# Mutations at the interface of a minibinder with GreA

The target was GreA, a bacterial transcription elongation factor. The site lay on a helical surface where many glutamates surround a few aromatic and aliphatic side chains.

Target sequence: MSEEKEYLSQEKFEELTKELDYLKSIRRKEIAEQLEFAKGLGDLSENAEYHEARQNQAEAEDRVSKLEQMIKNAVITEKHKGGNVGIGSTAVILIQGEKENRRYQIVGSEEANTKENKISNKSPLGEALMGKSKGESCSYETPMGVVSCKVVNVE

Starting 86-residue minibinder: GSSIIIAIIKDIEIWNQLQQRLFATIRKLAALIRSSRRSSSDDGDVSSSDRVLIRLLMQSLIRQIRRYSRLLRRLERRIIRKIRSQ

Predicted starting complex, target first:
């Protein structure tokens, strides 16, 4: 559905807002200057600079549109303080068959980053963890099949 | 003829403008690097949104430096080719 809410930390919301402001002011001016300079180089059909500037313009405006939608639909998440997994929580889980716990922070899709152990609340694992308390079990689908895990702690 | 000479002079003028833009952009990058070092070198006093902005600005300046450098080389070759056709 086209109007889904975007769950963001305050920090991420501020980052996206800064990026949007940068694109609308500084980046647009940079591209406008590039376009103006390219016109001064003569034949536009042979001017790779003009072609590059037009592509940069399209990419920047596409990013502006996406950022405006994300900010419009944003719901700012607070650090979680409850005993159940929610957006902003850190879930400590033990995957069946493993000896060590894994720690994941549940975030909105824009903040998801596997290298930082941040998973989307819409991912299979994230959805399975939502609402779970310490001691509860869950399962989720992977390309290799269904995986079971237990919530060891919620932080 | 005189038309090729006029074209060469016009290219040299553009070349000079590009050099000026390149130097100005390098100065801006150096100033940005210096100002970013004056804040804590670690994460303490700089917000994540300010770090995003600084990164975007540095990326912009580096992009411009690369672009101006490429254009200078291309224009130099064009100028040399026109001179050699005389």
């Amino acid at each position: 559905m086209s109007e889904e809410k975007e769950y963001l930390s305050q920090e991420k919301f501020e980052e996206l807002t800064k990026e949007l402001d940068y694109l609308k002011s500084i980046r647009r001016k940079e591209i406008a200057e590039q376009l103006e300079f390219a016109k001064g180089l003569g034949d536009l059909s042979e001017n790779a600079e003009y072609h590059e500037a037009r592509q940069n313009q399209a990419e920047a405006e596409d990013r502006v549109s996406k950022l405006e939608q994300m900010i419009k639909n944003a719901v700012i998440t607070e650090k979680h303080k409850g005993g159940n997994v929610g957006i902003g929580s850190t879930a400590v889980i033990l995957i069946q068959g493993e000896k060590e716990n894994r720690r994941y922070q549940i975030v909105g899709s824009e903040e998801a980053n596997t290298k930082e152990n941040k998973i989307s609340n819409k991912s299979p694992l994230g959805e399975a963890l939502m609402g779970k308390s310490k001691g509860e079990s869950c399962s989720y689908e992977t390309p290799m099949g269904v995986v079971s895990c237990k919530v060891v702690n919620v932080e | 003829g005189s038309s090729i000479i006029i074209a060469i002079i016009k290219d040299i003028e553009i070349w000079n403008q590009l050099q000026q833009r390149l130097f100005a952009t390098i100065r801006k990058l150096a100033a940005l690097i210096r100002s970013s070092r004056r804040s804590s070198s670690d994460d303490g006093d700089v917000s994540s949104s300010d770090r995003v902005l600084i990164r975007l600005l540095m990326q912009s300046l580096i992009r411009q430096i690369r672009r101006y450098s490429r254009l200078l080389r291309r224009l130099e070759r064009r100028i040399i080719r026109k001179i050699r056709s005389q």

Initially, the binder's second helix ran from target Glu15 past Tyr22 to Glu49 and Glu52, while its first helix met target Phe37 and Leu41. All structures and effects on binding were computational predictions, not measurements.

Each variant was made from and compared with the template, the best design up to that point. Residues below belong to the binder unless assigned to the target.

## Methionine in place of Leu56, lysine in place of Arg74

Predicted affinity decreased, and the starting design remained the template. Met56 lay against target Glu19 and Tyr22, as leucine had. Arg74 had only grazed target Glu49, whereas Lys74 rested on target Leu44, joined by Leu75 and Arg78. These added contacts did not explain the decline.

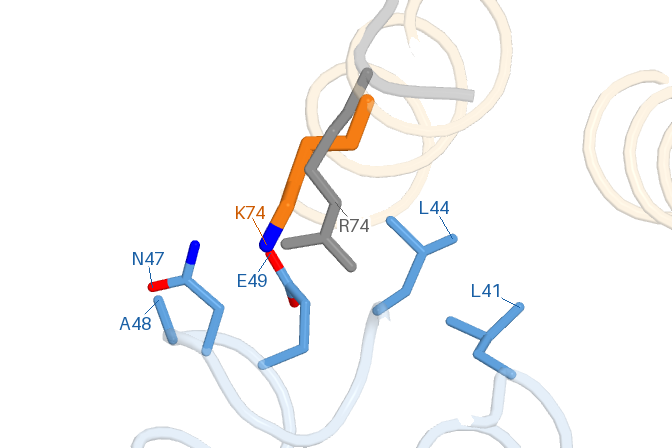
Lysine (orange) in place of Arg74 (gray), with target residues including Leu44 and Glu49 in blue. Here and below, any dashes link polar atoms that lie close in one sampled model; only those that persist from model to model count as bonds in the text.

## Tyrosine in place of Leu18, histidine in place of Leu56

This variant came out behind in the prediction. Tyr18 kept target Phe37 and added Leu41, while His56 retained target Glu19 and Tyr22. However, Leu57, Gln64 and Leu71 each lost a packing partner, suggesting that the second helix sat less well.

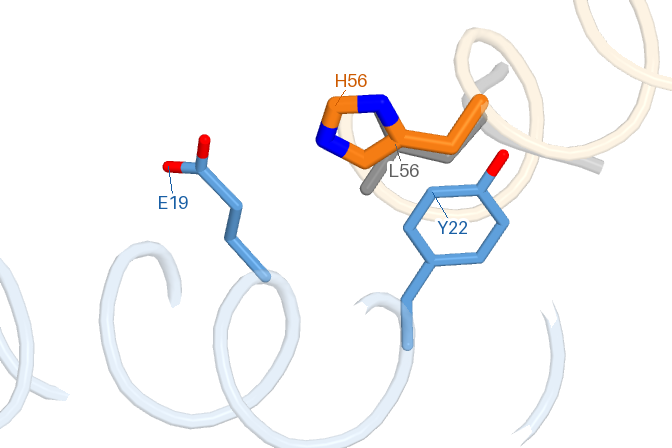
Histidine in place of Leu56, beside target Glu19 and Tyr22.

## Histidine in place of Leu18, isoleucine in place of Leu53, glutamine in place of Arg70

Predicted affinity decreased sharply. His18 stayed on target Phe37, and Ile53 packed against target Lys18 and Tyr22, where leucine had made little contact. Neutral Gln70 lost arginine's salt bridges to target Glu49 and Glu52, a plausible cost on this acidic surface, although the mutation was not tested alone.

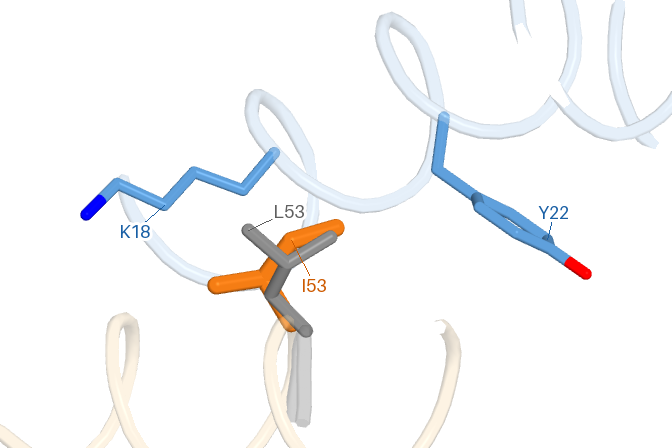
Isoleucine in place of Leu53, beside target Lys18 and Tyr22.

## Isoleucine in place of Leu18, lysine in place of Arg78

The prediction was essentially unchanged, so the template was kept. Ile18 preserved the hydrophobic contact with target Phe37, and position 78 exchanged a marginal contact with target Leu41 for packing against Leu44. Both mutations conserved side-chain character.

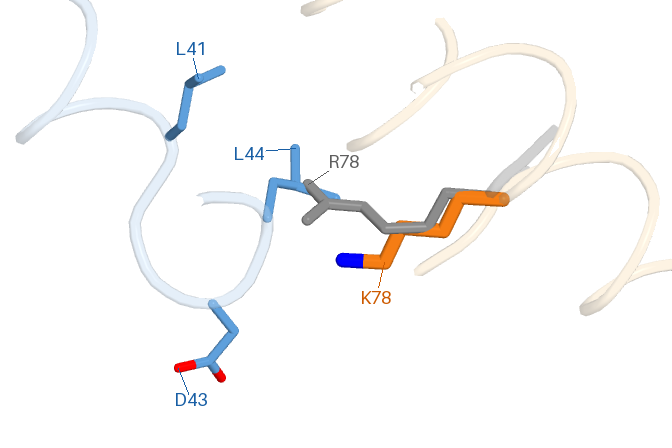
Lysine in place of Arg78, near target Leu41 and Leu44.

## Asparagine in place of Leu53, histidine in place of Arg78

The pair came out far behind in the prediction. Leu53 had brushed target Tyr22, but Asn53 found no stable partner, and nearby Asp50 lost its salt bridge to target Lys18. His78 shifted to target Leu44 much as the tolerated lysine had, hinting that polar Asn53 was the costlier change.

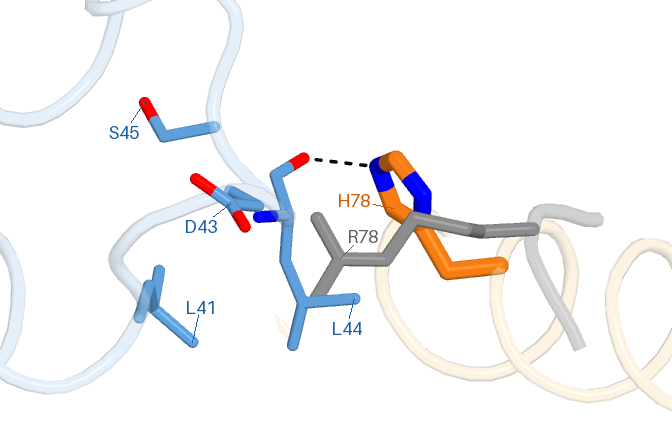
Histidine in place of Arg78, near target Leu41 and Leu44.

## Arginine in place of Gln17, phenylalanine in place of Arg67

Predicted affinity increased, and this variant became the template. Phe67 gave up a salt bridge to target Glu49 but still packed against target Gln34 and Glu49, and added Ala53. Its ring may have suited the nonpolar parts of these side chains. Arg17 just reached target Phe37, whereas glutamine had lacked a stable contact.

Elsewhere, Arg21 gained a salt bridge to target Glu33 and Leu53 settled on target Tyr22, while Arg63 and Arg70 each lost a salt bridge. Neither mutation could be credited alone.

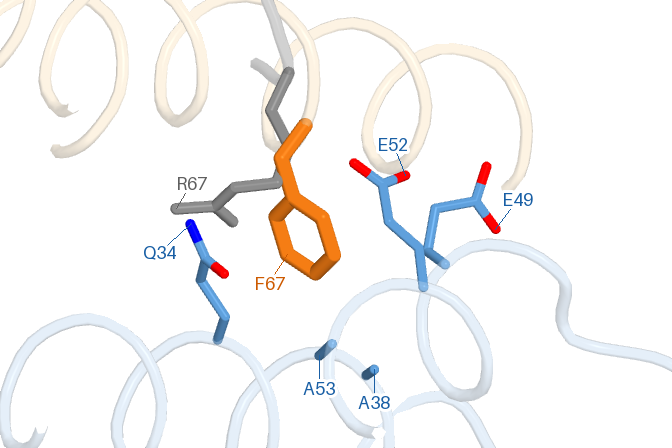
Phenylalanine in place of Arg67, among target Gln34, Glu49 and Ala53.

## Tyrosine in place of Leu18, lysine in place of Leu71

A large decrease in predicted affinity followed. Tyr18, like leucine, touched target Phe37. Leu71 had spanned target Phe37, Leu41 and Glu49; lysine formed a salt bridge with that glutamate but lost target Leu41. The ion pair may not have repaid the cost of bringing charge into a hydrophobic patch.

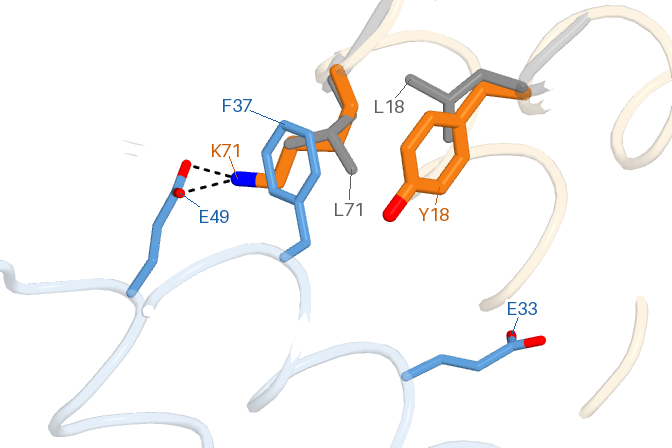
Lysine in place of Leu71 and tyrosine in place of Leu18, near target Phe37 and Glu49, with the old binder overlaid on the new pose.

## Asparagine in place of Ser49, tyrosine in place of Arg70

The prediction put this variant far behind. Ser49 had fitted against target Glu14, Glu15 and Lys18, hydrogen-bonding to the lysine. The larger asparagine kept only target Glu15, and neighbouring Ser48 lost its hydrogen bonds. Tyr70 leaned on target Glu49 but forfeited the salt bridge to target Glu52. Either loss could have mattered.

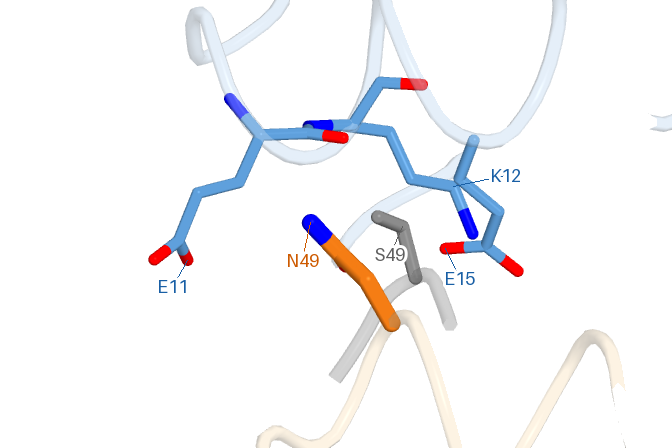
Asparagine in place of Ser49, near target Glu11 and Glu15, with the old binder overlaid on the new pose.

## Alanine in place of Leu18, glutamine in place of Ser48, histidine in place of Ser60

Together these came out ahead in the prediction and were carried forward. Ala18 still reached target Phe37. Gln48 kept target Glu11, now with a backbone hydrogen bond, but released Glu15.

Ser60 had hydrogen-bonded to target Tyr22 and Glu30, whereas His60 packed against target Tyr22 and Arg27 and hydrogen-bonded to the latter. Its polar ring may have filled this space better, though its contribution was not isolated. Arg63 also gained a salt bridge to target Glu59.

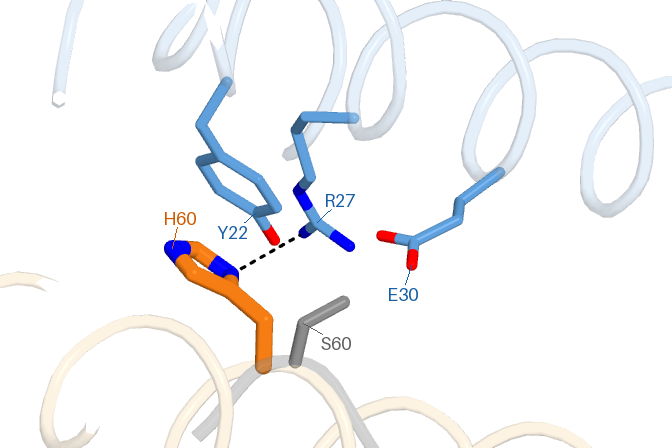
Histidine in place of Ser60, among target Tyr22, Arg27 and Glu30.

## Leucine in place of Ile14, isoleucine in place of Leu57

Predicted affinity increased, and both mutations entered the template. Leu14 added target Phe37 to the existing contact with Gly40. Ile57 stayed on target Tyr22, to which His60 gained a hydrogen bond. Because these side chains are isomers, the benefit probably came from shape.

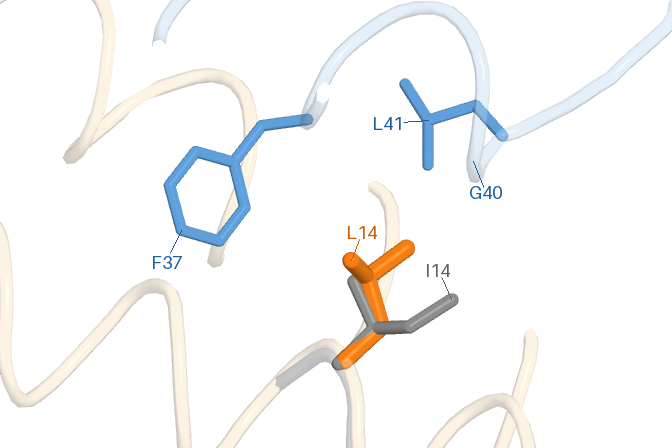
Leucine in place of Ile14, beside target Phe37, Gly40 and Leu41.

## Glutamate in place of Leu61, lysine in place of Phe67

Here predicted affinity decreased greatly, and the binder could not be placed reliably, leaving the new contacts unknown. In the template, Phe67 had lain against target Gln34, Glu49, Glu52 and Ala53, and Leu61 had skimmed target Glu30. Removing the ring or putting like charges together could have been responsible.

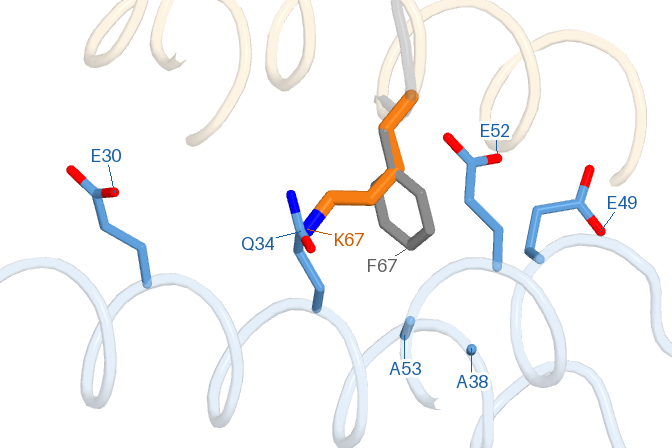
Lysine in place of Phe67, near target Gln34, Glu49 and Ala53, with the variant overlaid on the template's pose.

## Glycine in place of Ser49, isoleucine in place of both Leu71 and Arg74

This combination fell behind in the prediction. Gly49 lost serine's packing and its hydrogen bond to target Lys18, and Ile71 loosened from target Phe37, Leu41 and Glu49. Ile74 retained arginine's packing against target Leu41 and Glu49 but not its salt bridge. Any of these losses may have contributed.

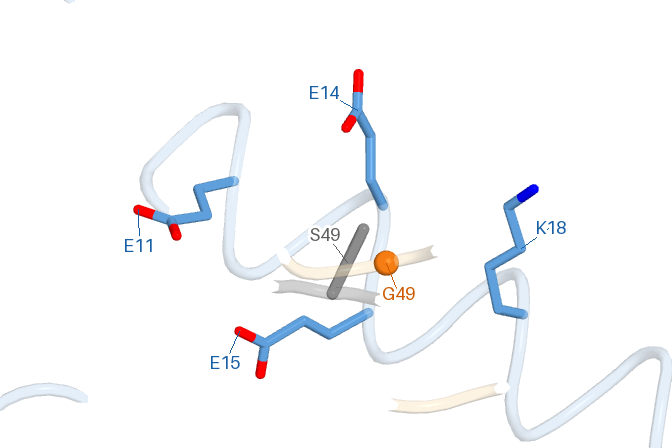
Glycine in place of Ser49, near target Glu14, Glu15 and Lys18.

## Asparagine in place of Gln48, phenylalanine in place of Tyr68

Predicted affinity stayed about level, and neither mutation was kept. Asn48 added a hydrogen bond to the existing contact with target Glu11. Phe68 held target Phe37 but lost Gln34, which instead hydrogen-bonded to binder Gln64. The tyrosine hydroxyl appeared dispensable in this setting.

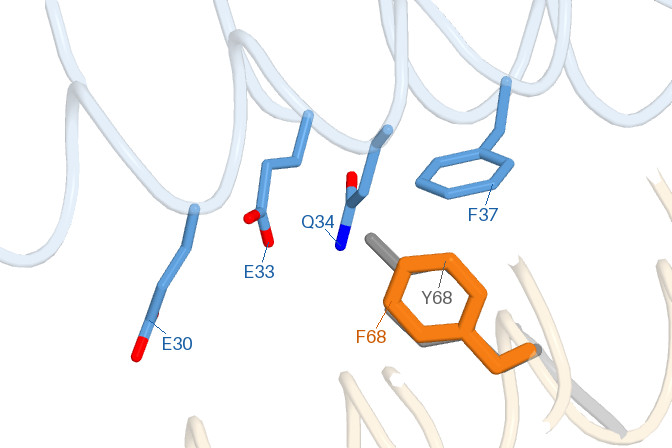
Phenylalanine in place of Tyr68, beside target Gln34 and Phe37.

## Glycine in place of Ser49, arginine in place of Gln64, isoleucine in place of Leu71

The variant came out behind in the prediction. Arg64 kept glutamine's packing and added salt bridges to target Glu30 and Glu33, but Arg21 switched from target Glu33 to Glu36. Ile71 retained leucine's partners this time, while Gly49 again lost the hydrogen bond to target Lys18, making glycine a plausible, unproven cause.

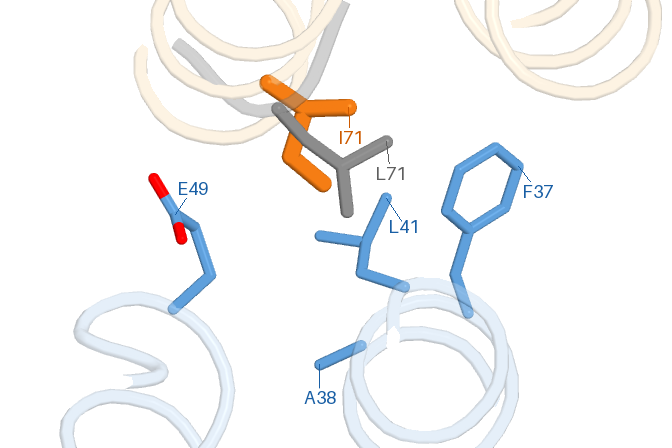
Isoleucine in place of Leu71, among target Phe37, Leu41 and Glu49.

## Leucine in place of Arg70, tyrosine in place of Arg74

Predicted affinity decreased. Arg70 and Arg74 had formed salt bridges to target Glu52 and Glu49, respectively. Leu70 scarcely reached the target, and Tyr74 kept only target Leu41, consistent with a preference for positive charge here.

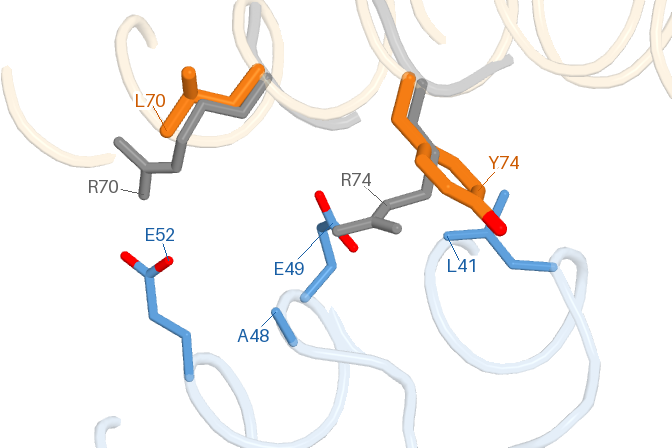
Tyrosine in place of Arg74 and leucine in place of Arg70, near target Leu41, Glu49 and Glu52.

## The final design and what the predictions favored

The best design combined Leu14, Arg17, Ala18, Gln48, Ile57, His60 and Phe67. It came out far ahead of the start in the prediction, with a confidently modelled interface.

Final sequence: GSSIIIAIIKDIELWNRAQQRLFATIRKLAALIRSSRRSSSDDGDVSQSDRVLIRLIMQHLIRQIRFYSRLLRRLERRIIRKIRSQ

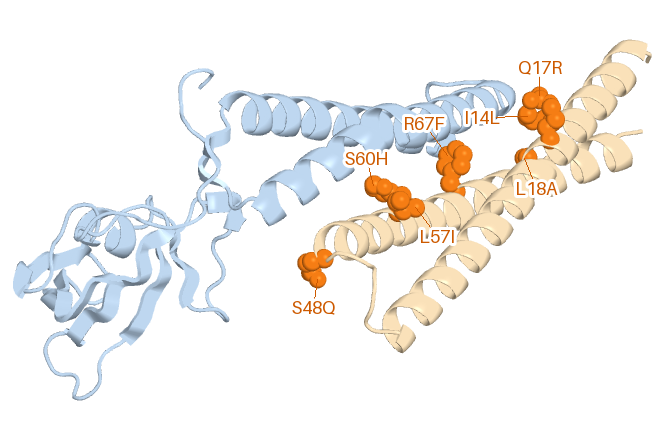
The final complex, with GreA pale blue, the binder pale orange and side chains changed from the start as orange spheres.

Because mutations came in groups, preferences at single positions remained inferences. The predictions favored nonpolar side chains at 14, 18 and 71 around target Phe37, and an aromatic ring at 67 near target Ala53. Around target Tyr22, they favored aliphatic residues at 53, 56 and 57, with histidine at 60. Polar contacts flanked this packing: Ser49 and Asp50 at target Lys18, and arginines at 21, 70 and 74 facing target glutamates.

The changes to avoid, by these predictions, were lysine at 67 or 71, glutamate at 61, polar rings at 18, asparagine at 53, replacement of Ser49 and loss of positive charge at 70.